Scientist: The target is the large ribosomal subunit protein bL25 from Cyanobacteriota: MSLTINASTRSPKSNNRALRRNGQIPATVYGHKGADSIAISLNAKETTTLLREATINNTMIEVNVIDGDFKGKTLLREVQNHPYKNSVYHLSFFAIESQSKIEVDIPLHFVGVPVGVKVGGGSIDTIKNFVRVACAPSNIPSSFEIDIAPLEIGKGVHVNEIAYPEGVKPVTDGTALVVTILKK
The starting design is a 69-residue minibinder: QDFLIMSDRAEQEHSRESFRRMREDMEERRESASDEELDDLQDDYQNQFEREMMQLSRELQELRRRLNQ

Computed backbone of the complex, before any changes:
Amino acid sequence: MSLTINASTRSPKSNNRALRRNGQIPATVYGHKGADSIAISLNAKETTTLLREATINNTMIEVNVIDGDFKGKTLLREVQNHPYKNSVYHLSFFAIESQSKIEVDIPLHFVGVPVGVKVGGGSIDTIKNFVRVACAPSNIPSSFEIDIAPLEIGKGVHVNEIAYPEGVKPVTDGTALVVTILKK
Amino acid sequence: QDFLIMSDRAEQEHSRESFRRMREDMEERRESASDEELDDLQDDYQNQFEREMMQLSRELQELRRRLNQ
Repeated sequence: MSLTINASTRSPKSNNRALRRNGQIPATVYGHKGADSIAISLNAKETTTLLREATINNTMIEVNVIDGDFKGKTLLREVQNHPYKNSVYHLSFFAIESQSKIEVDIPLHFVGVPVGVKVGGGSIDTIKNFVRVACAPSNIPSSFEIDIAPLEIGKGVHVNEIAYPEGVKPVTDGTALVVTILKK
Repeated sequence: QDFLIMSDRAEQEHSRESFRRMREDMEERRESASDEELDDLQDDYQNQFEREMMQLSRELQELRRRLNQ
């Protein structure tokens, strides 16, 4: 699924506080080949809608700078929030158009109730919530589901035991453990 | 190909480190600084981040150009 958002250019020296008061959020596009980074502004309502559906370092977003020269696919690399207000301060987009291979983070979803918990009285120890993979921009998995129902106490799943789709290769060490069942 | 992965890693590493520094500094000042002072600090970090990313992008593009002749 591909998300889109329209943006406008802004001066890198723009008054970001005034932008936010006017319903805009400053953002930046990096990694565009043959061009410097681009300072942009986004509509705050559209940004809130976007962030409900986007996953950092995973979701591909097409950014269209309506008064500038950039229209292309990006990854959402960073969302900067106020430390204790419920507000977004800045977004960072990484341009990925025409790249043959990129590195992204794929969320791990553990499904099922392990037999080691249900019968054995153990607990789930989640060691990694994502794995980093290399893949083409058109071939980014949204998540990996890992069935942990058969796991007994003392058993777990390693990075190399995940079923990777064609064209997706782990960058994270294959011998690393992502989840295990511990006794209480 | 290796250059493209290396460039991606460099930009991500810089972005991650830049925002880590900001978060730490803002947490240190959280209880002593006013809301306006924290907003100013965050704006200063955003401006610095944007300048640093622009410079890094230019350096990576120049390096690519030298390697490709």
How does it sit?

Colleague: Two helices lie against the target. Helix 1 runs from target E103 and R77 toward P83 and Y84. Helix 2 presents acidic side chains to target R17, R20 and R10, then passes Y30 and D36. These structures, and every judgment that binding rises, falls or holds, are computed rather than measured.

Scientist: Take that as the parent sequence. Would the binder mutations Q42I/D43P/F49S/R64E hurt how it sticks?

Colleague: Yes, they're predicted to hurt. In the parent, Q42 rests on target Q80 and Y89, D43 pairs with target R17 and R20, F49 meets target Y30, and R64 grazes target K33. The variant can't be placed reliably. Proline removes a charge and may disrupt helix 2, but its share is unknown.

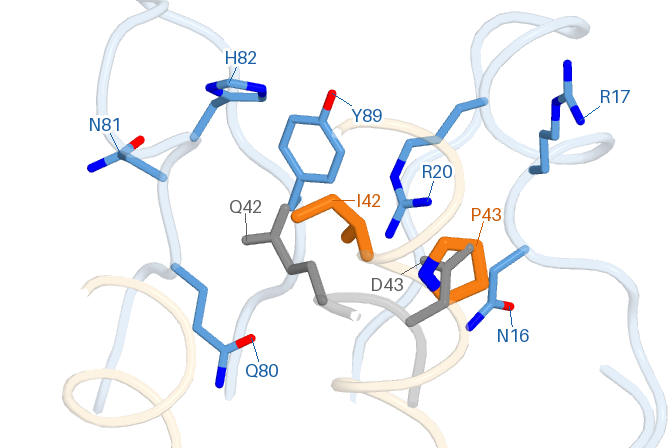
Q42I/D43P near target R17, R20, Q80 and Y89, with old side chains gray, new ones orange and target residues blue. Only one of the repeated predictions is pictured each time, with dashes for its possible hydrogen bonds; a bond that most other predictions lack is treated as absent in the text.

Scientist: In what direction, if any, would F19H/M26D/R30K/E50W move binding?

Colleague: Sharply downward, by prediction. F19, M26 and R30 originally line the target's E78-to-Y84 stretch, while E50 forms a salt bridge with target R10 and a hydrogen bond with T28. No dependable arrangement emerges. Tryptophan cannot keep that bridge, and aspartate may suit target P83 poorly.

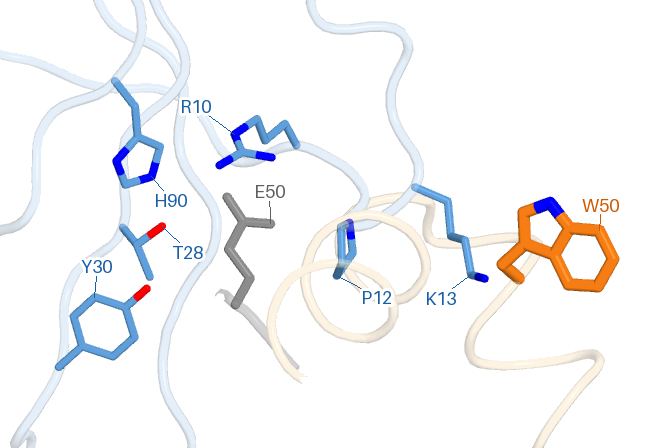
E50W, overlaid on the parent's pose, near target R10, T28 and Y30.

Scientist: Does E36D reduce affinity?

Colleague: No, predicted affinity seems steady. Binder E36 only brushes target R17, whereas aspartate forms a salt bridge with it. Binder D40 and D43 already pair with that arginine, so another partner may add little. The parent stays.

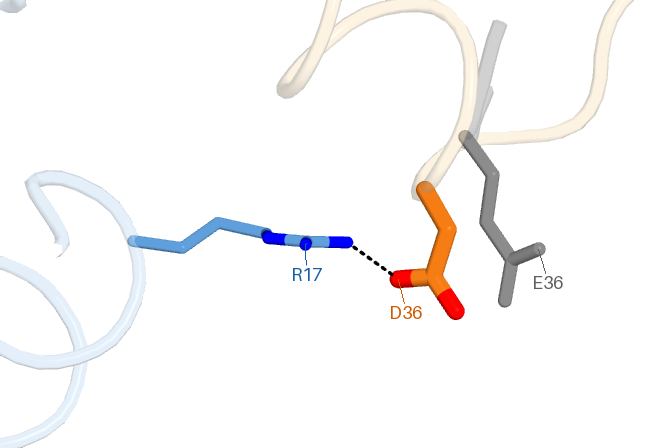
E36D beside target R17.

Scientist: Hypothetically, would I5Q/F19Y/L38R/D43G make binding worse or better?

Colleague: Worse, as modelled, with no trustworthy placement. The parent sets I5 against target E103, F19 against target E78 and Q80, and L38 against target Y84. Glycine cannot supply D43's salt bridges and tends to loosen helices, though any of these mutations could contribute.

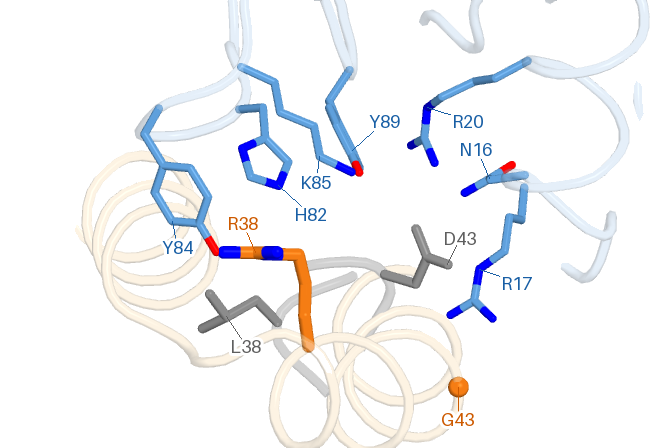
L38R/D43G, overlaid on the parent's pose, near target R17, R20 and Y84.

Scientist: True or false: E50D strengthens binding.

Colleague: True, predicted binding improves greatly. The shorter acid keeps the bridge to target R10 and gives up the hydrogen bond to T28. Elsewhere, binder Q12 gains hydrogen bonds to target E78 and the R77 backbone, and binder R16 no longer sits near the like charge of target R132. Perhaps the shorter reach lets both helices settle better. E50D joins the parent sequence.

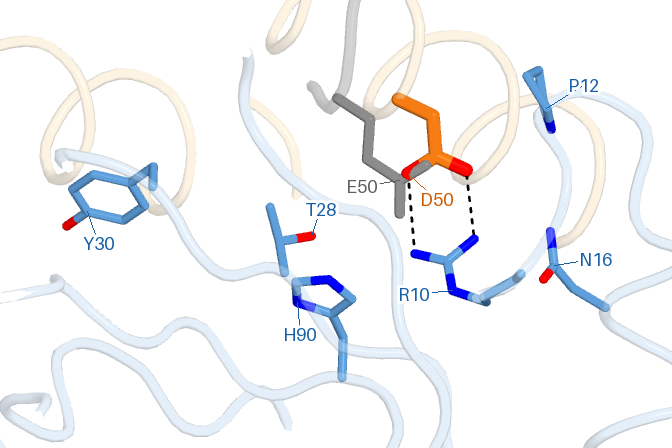
E50D near target R10 and T28.

Scientist: What's the effect of Q12Y/R16N/Q46E/S57H?

Colleague: Negative, and the predicted drop is large. All four original residues make polar contacts: Q12 and R16 with target E78, Q46 with target R20, and S57 with the target's S37 backbone. The variant's position is uncertain, so I can't say which change matters most.

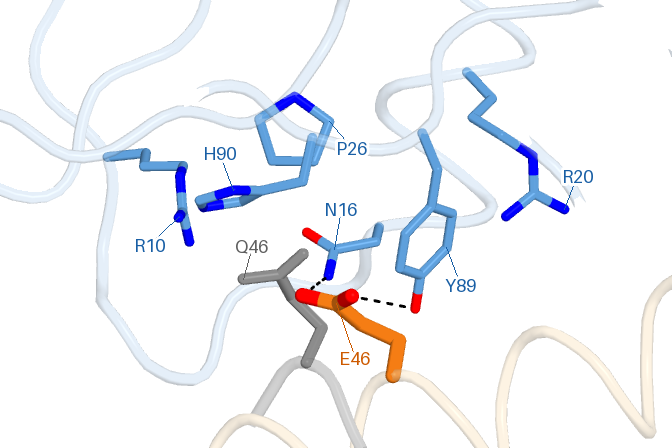
Q46E near target N16 and R20.

Scientist: Would Q46F hurt how the binder sticks?

Colleague: Yes, it's predicted to hurt. Glutamine lies against target N16 and hydrogen-bonds to R20, while phenylalanine rests on target Y89 and H90 instead. Binder Q12 also loses hydrogen bonds. The aromatic packing apparently doesn't repay the lost polar contacts.

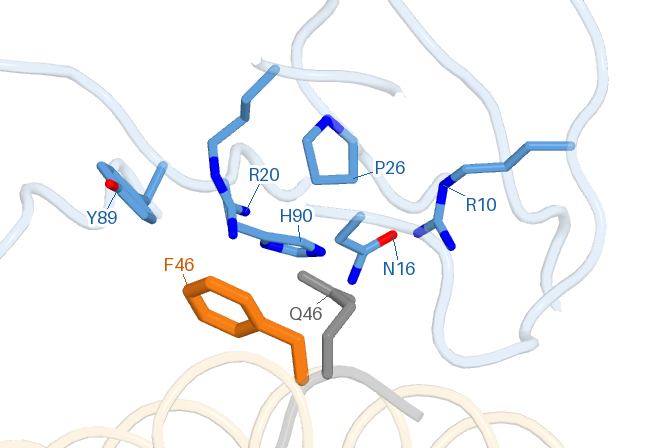
Q46F among target N16, R20, Y89 and H90.

Scientist: Which way, if any, would R58Y move binding?

Colleague: Neither; it's expected to stay put. Arginine's salt bridge with target D36 gives way to a glancing tyrosine contact, and binder Q61 gains a hydrogen bond to the target's G34 backbone. The bridge seems dispensable or compensated. The parent keeps R58.

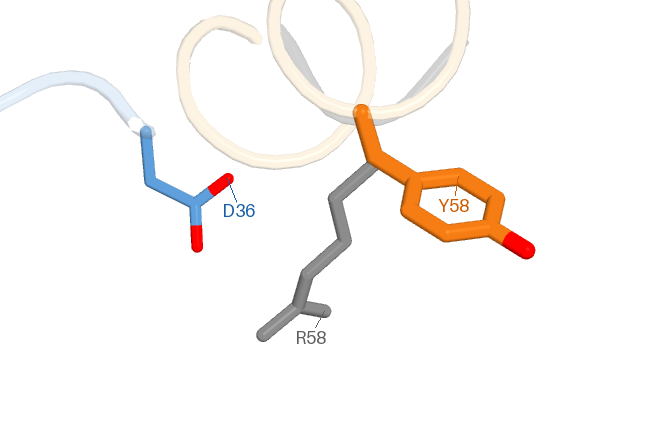
R58Y beside target D36.

Scientist: Does E11F reduce affinity?

Colleague: No, computed affinity rises substantially. On helix 1, glutamate touches target Y30; phenylalanine keeps that contact and extends to A35 and S37. Binder F3 also settles onto target G34 and A35. A nonpolar ring probably suits this patch because, unlike a carboxylate, it sheds water cheaply. E11F is carried forward with E50D.

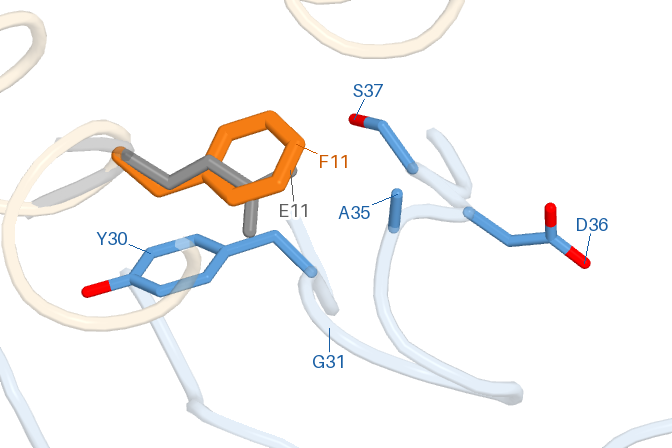
E11F near target Y30, A35 and S37.

Scientist: Would L4G make this a worse binder or a better one?

Colleague: Neither, by prediction. Leucine's contact with target E97 disappears, and glycine hardly reaches the target. Binder D2 and I5 pick up contacts with target S100 and K101, respectively, which may offset the loss. The parent is unchanged.

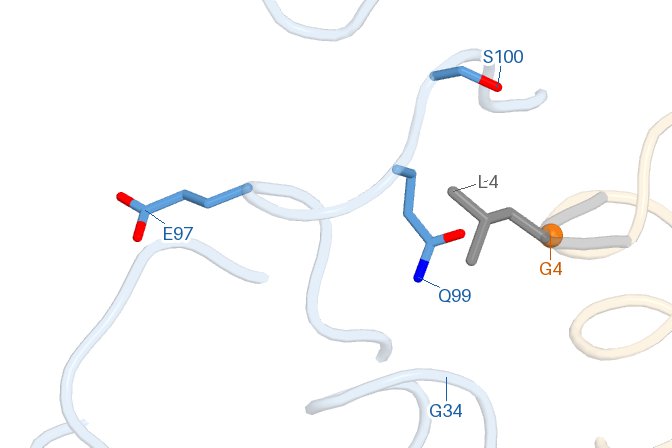
L4G near target E97, Q99 and S100.

Scientist: True or false: D8Y strengthens binding.

Colleague: False; modelled binding gets much weaker. Aspartate pairs with target R77 and lies against F94. Tyrosine instead meets target G31 and A95, hydrogen-bonding to the latter's backbone, while binder Q12 loses hydrogen bonds. The charge pair appears worth more than the ring's new contacts.

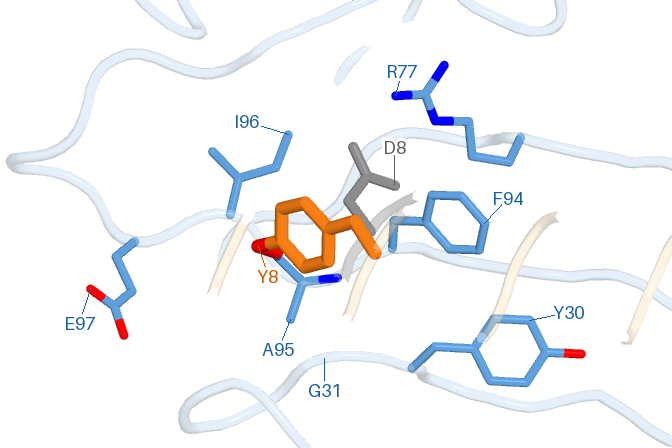
D8Y among target G31, R77, F94 and A95.

Scientist: What does L4G/S7A/R9H/M26V do to binding?

Colleague: Positive is the prediction, and all four enter the parent sequence. G4 loses contact with target E97, and A7 drops serine's hydrogen bond to the target's G34 backbone. H9 replaces a salt bridge to target E103 with a hydrogen bond, and V26 keeps methionine's packing against target P83 and Y84. Binder I5 gains target K101 and I102, and binder M22 gains target P83. Smaller side chains may let their neighbors approach, but no single mutation earns the credit, and L4G alone is neutral.

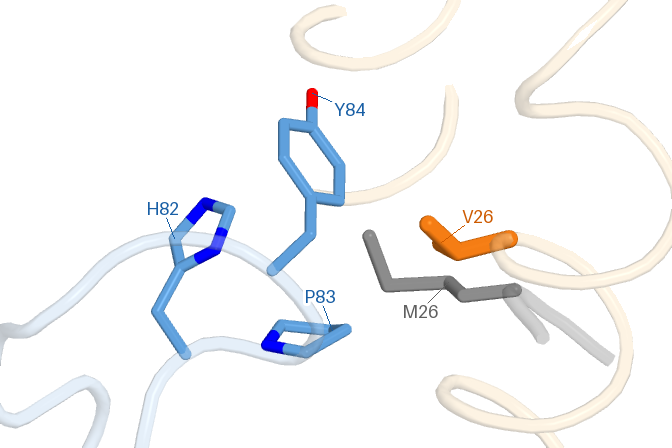
M26V beside target H82, P83 and Y84.

Scientist: Would N47S hurt the binder's hold?

Colleague: No, no real effect is expected. Asparagine hydrogen-bonds to target N16, which the shorter serine scarcely reaches. That bond may be worth little more than one to water. N47 stays.

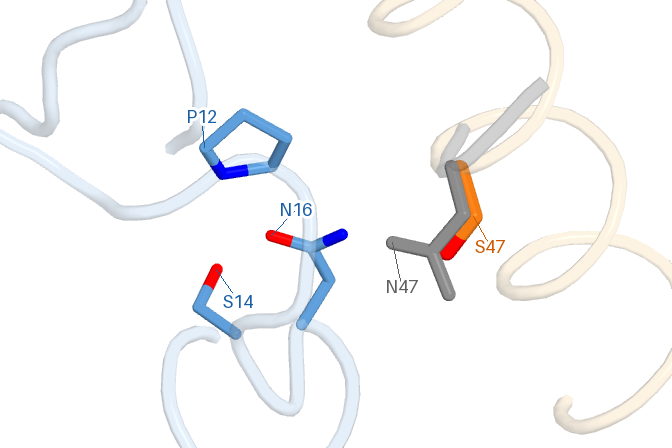
N47S near target P12, S14 and N16.

Scientist: In what direction, if any, would D2Q move binding?

Colleague: None, as computed. In the binder's N-terminal loop, both residues lean on target K101, and glutamine adds a hydrogen bond to S100. A bond from a potentially mobile chain end may count for little. The parent keeps D2.

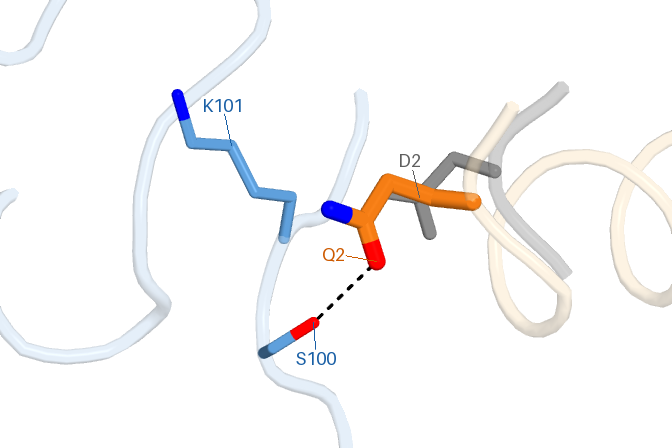
D2Q beside target S100 and K101.

Scientist: Does E27Q lower affinity?

Colleague: No, modelled affinity seems steady. Neither side chain at this helix 1 position makes a lasting target contact, which fits the indifference to losing its charge. The mutation isn't kept.

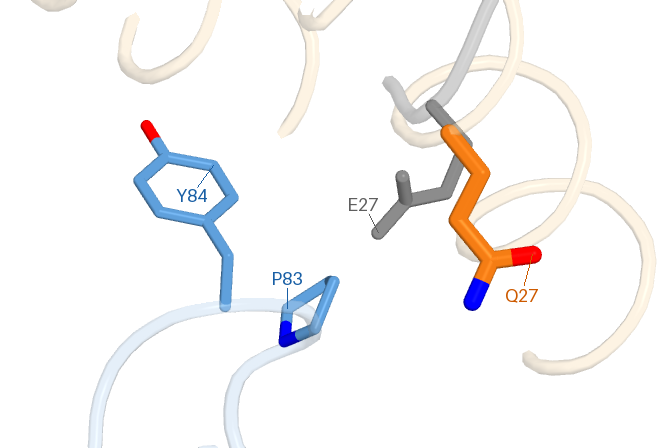
E27Q with target P83 and Y84.

Scientist: Hypothetically, is binding worse or better with Q12H?

Colleague: Neither, the prediction says, so Q12 stays. In this parent, glutamine simply rests on target R77, without its earlier hydrogen bonds. Histidine skims target Y30, R77 and E78, so there seems little to lose or gain.

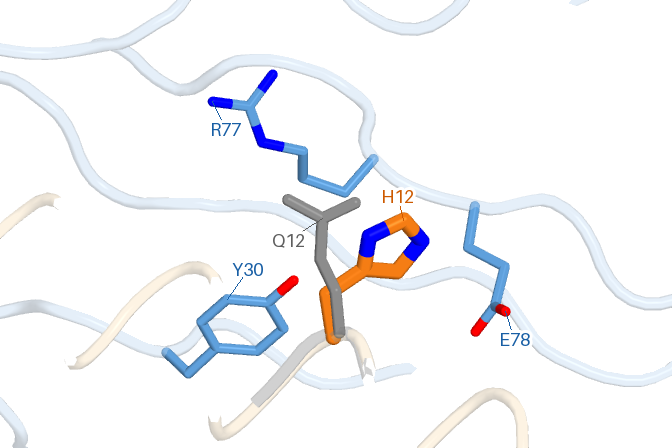
Q12H near target Y30, R77 and E78.

Scientist: True or false: I5A/R23K/D43L/S57D strengthens binding.

Colleague: False; predicted binding falls steeply. A5 loses isoleucine's packing along target K101 to E103. K23 still touches target P83 but lacks arginine's hydrogen bonds to Q80 and N81. L43 lies on target N16 and R17 without the salt bridges, and D57 brings negative charge beside target D36. Each is a plausible cost, and this trial doesn't separate them.

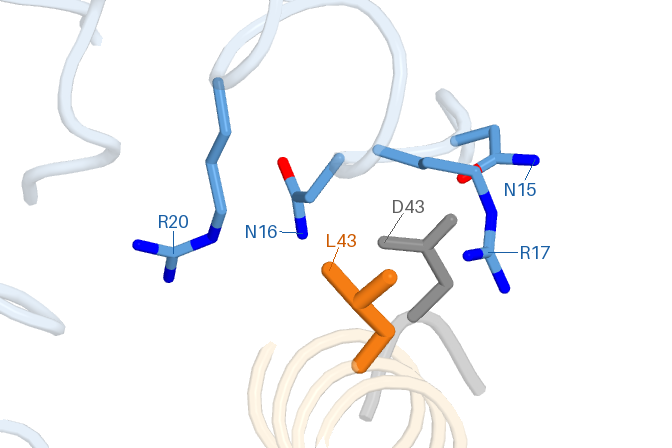
D43L near target N16, R17 and R20.

Scientist: What's the effect of F3V/I5R/F19I/Q46I?

Colleague: Negative, strongly so in the predictions. V3 keeps target G34 but loses A35, and R5 trades packing for a salt bridge with target E103. I19 leaves target Y89 and H90, touching E78 and Q80. I46 rests on target Y89 and cannot hydrogen-bond to R20. That echoes Q46F, although reduced packing elsewhere may matter too.

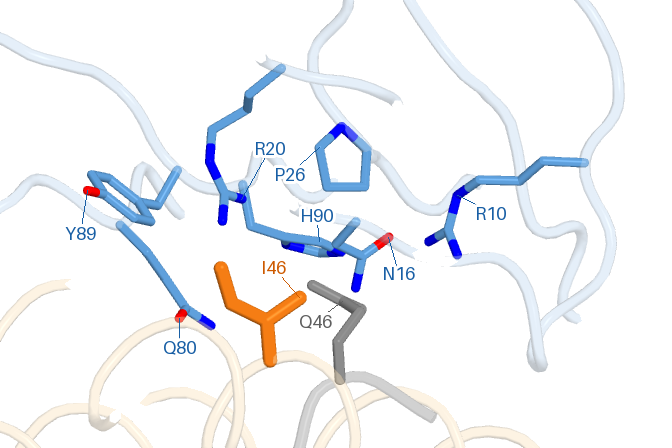
Q46I near target N16, R20 and Y89.

Scientist: Which design ranks best overall?

Colleague: The one carrying L4G/S7A/R9H/E11F/M26V/E50D, which has a confidently modelled interface and is predicted to bind far better than the start: QDFGIMADHAFQEHSRESFRRMREDVEERRESASDEELDDLQDDYQNQFDREMMQLSRELQELRRRLNQ

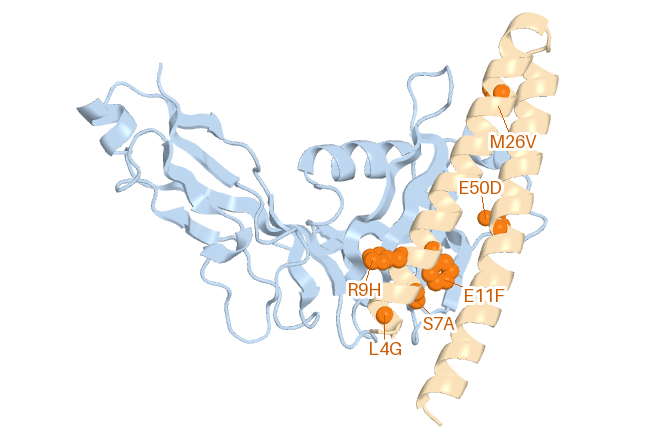
The whole final complex, with the target pale blue, the binder pale orange and side chains that differ from the start as orange spheres.

Scientist: So what does this target want from a binder?

Colleague: The predictions favor short acids facing its arginines and an aromatic ring beside its Y30. The clearest evidence is for binder D50 at target R10, binder D8 at target R77, and binder F11 on that Y30 patch. Binder position 46 favors glutamine, a neutral hydrogen-bond partner for target R20. Binder D43, facing target R17 and R20, also looks important, though it only ever changes alongside other residues.

With the same caution, the predictions favor nonpolar packing from binder I5 along target K101 to E103, binder F19 against target Y89 and H90, and binder V26 against target P83 and Y84. Binder positions 2, 4, 12, 27, 36, 47 and 58 each tolerate the single mutation tried, so one polar contact more or less need not matter. The predictions argue against aromatic replacements for binder D8 or Q46 and, less certainly, against proline or glycine within helix 2 or an acid facing target D36.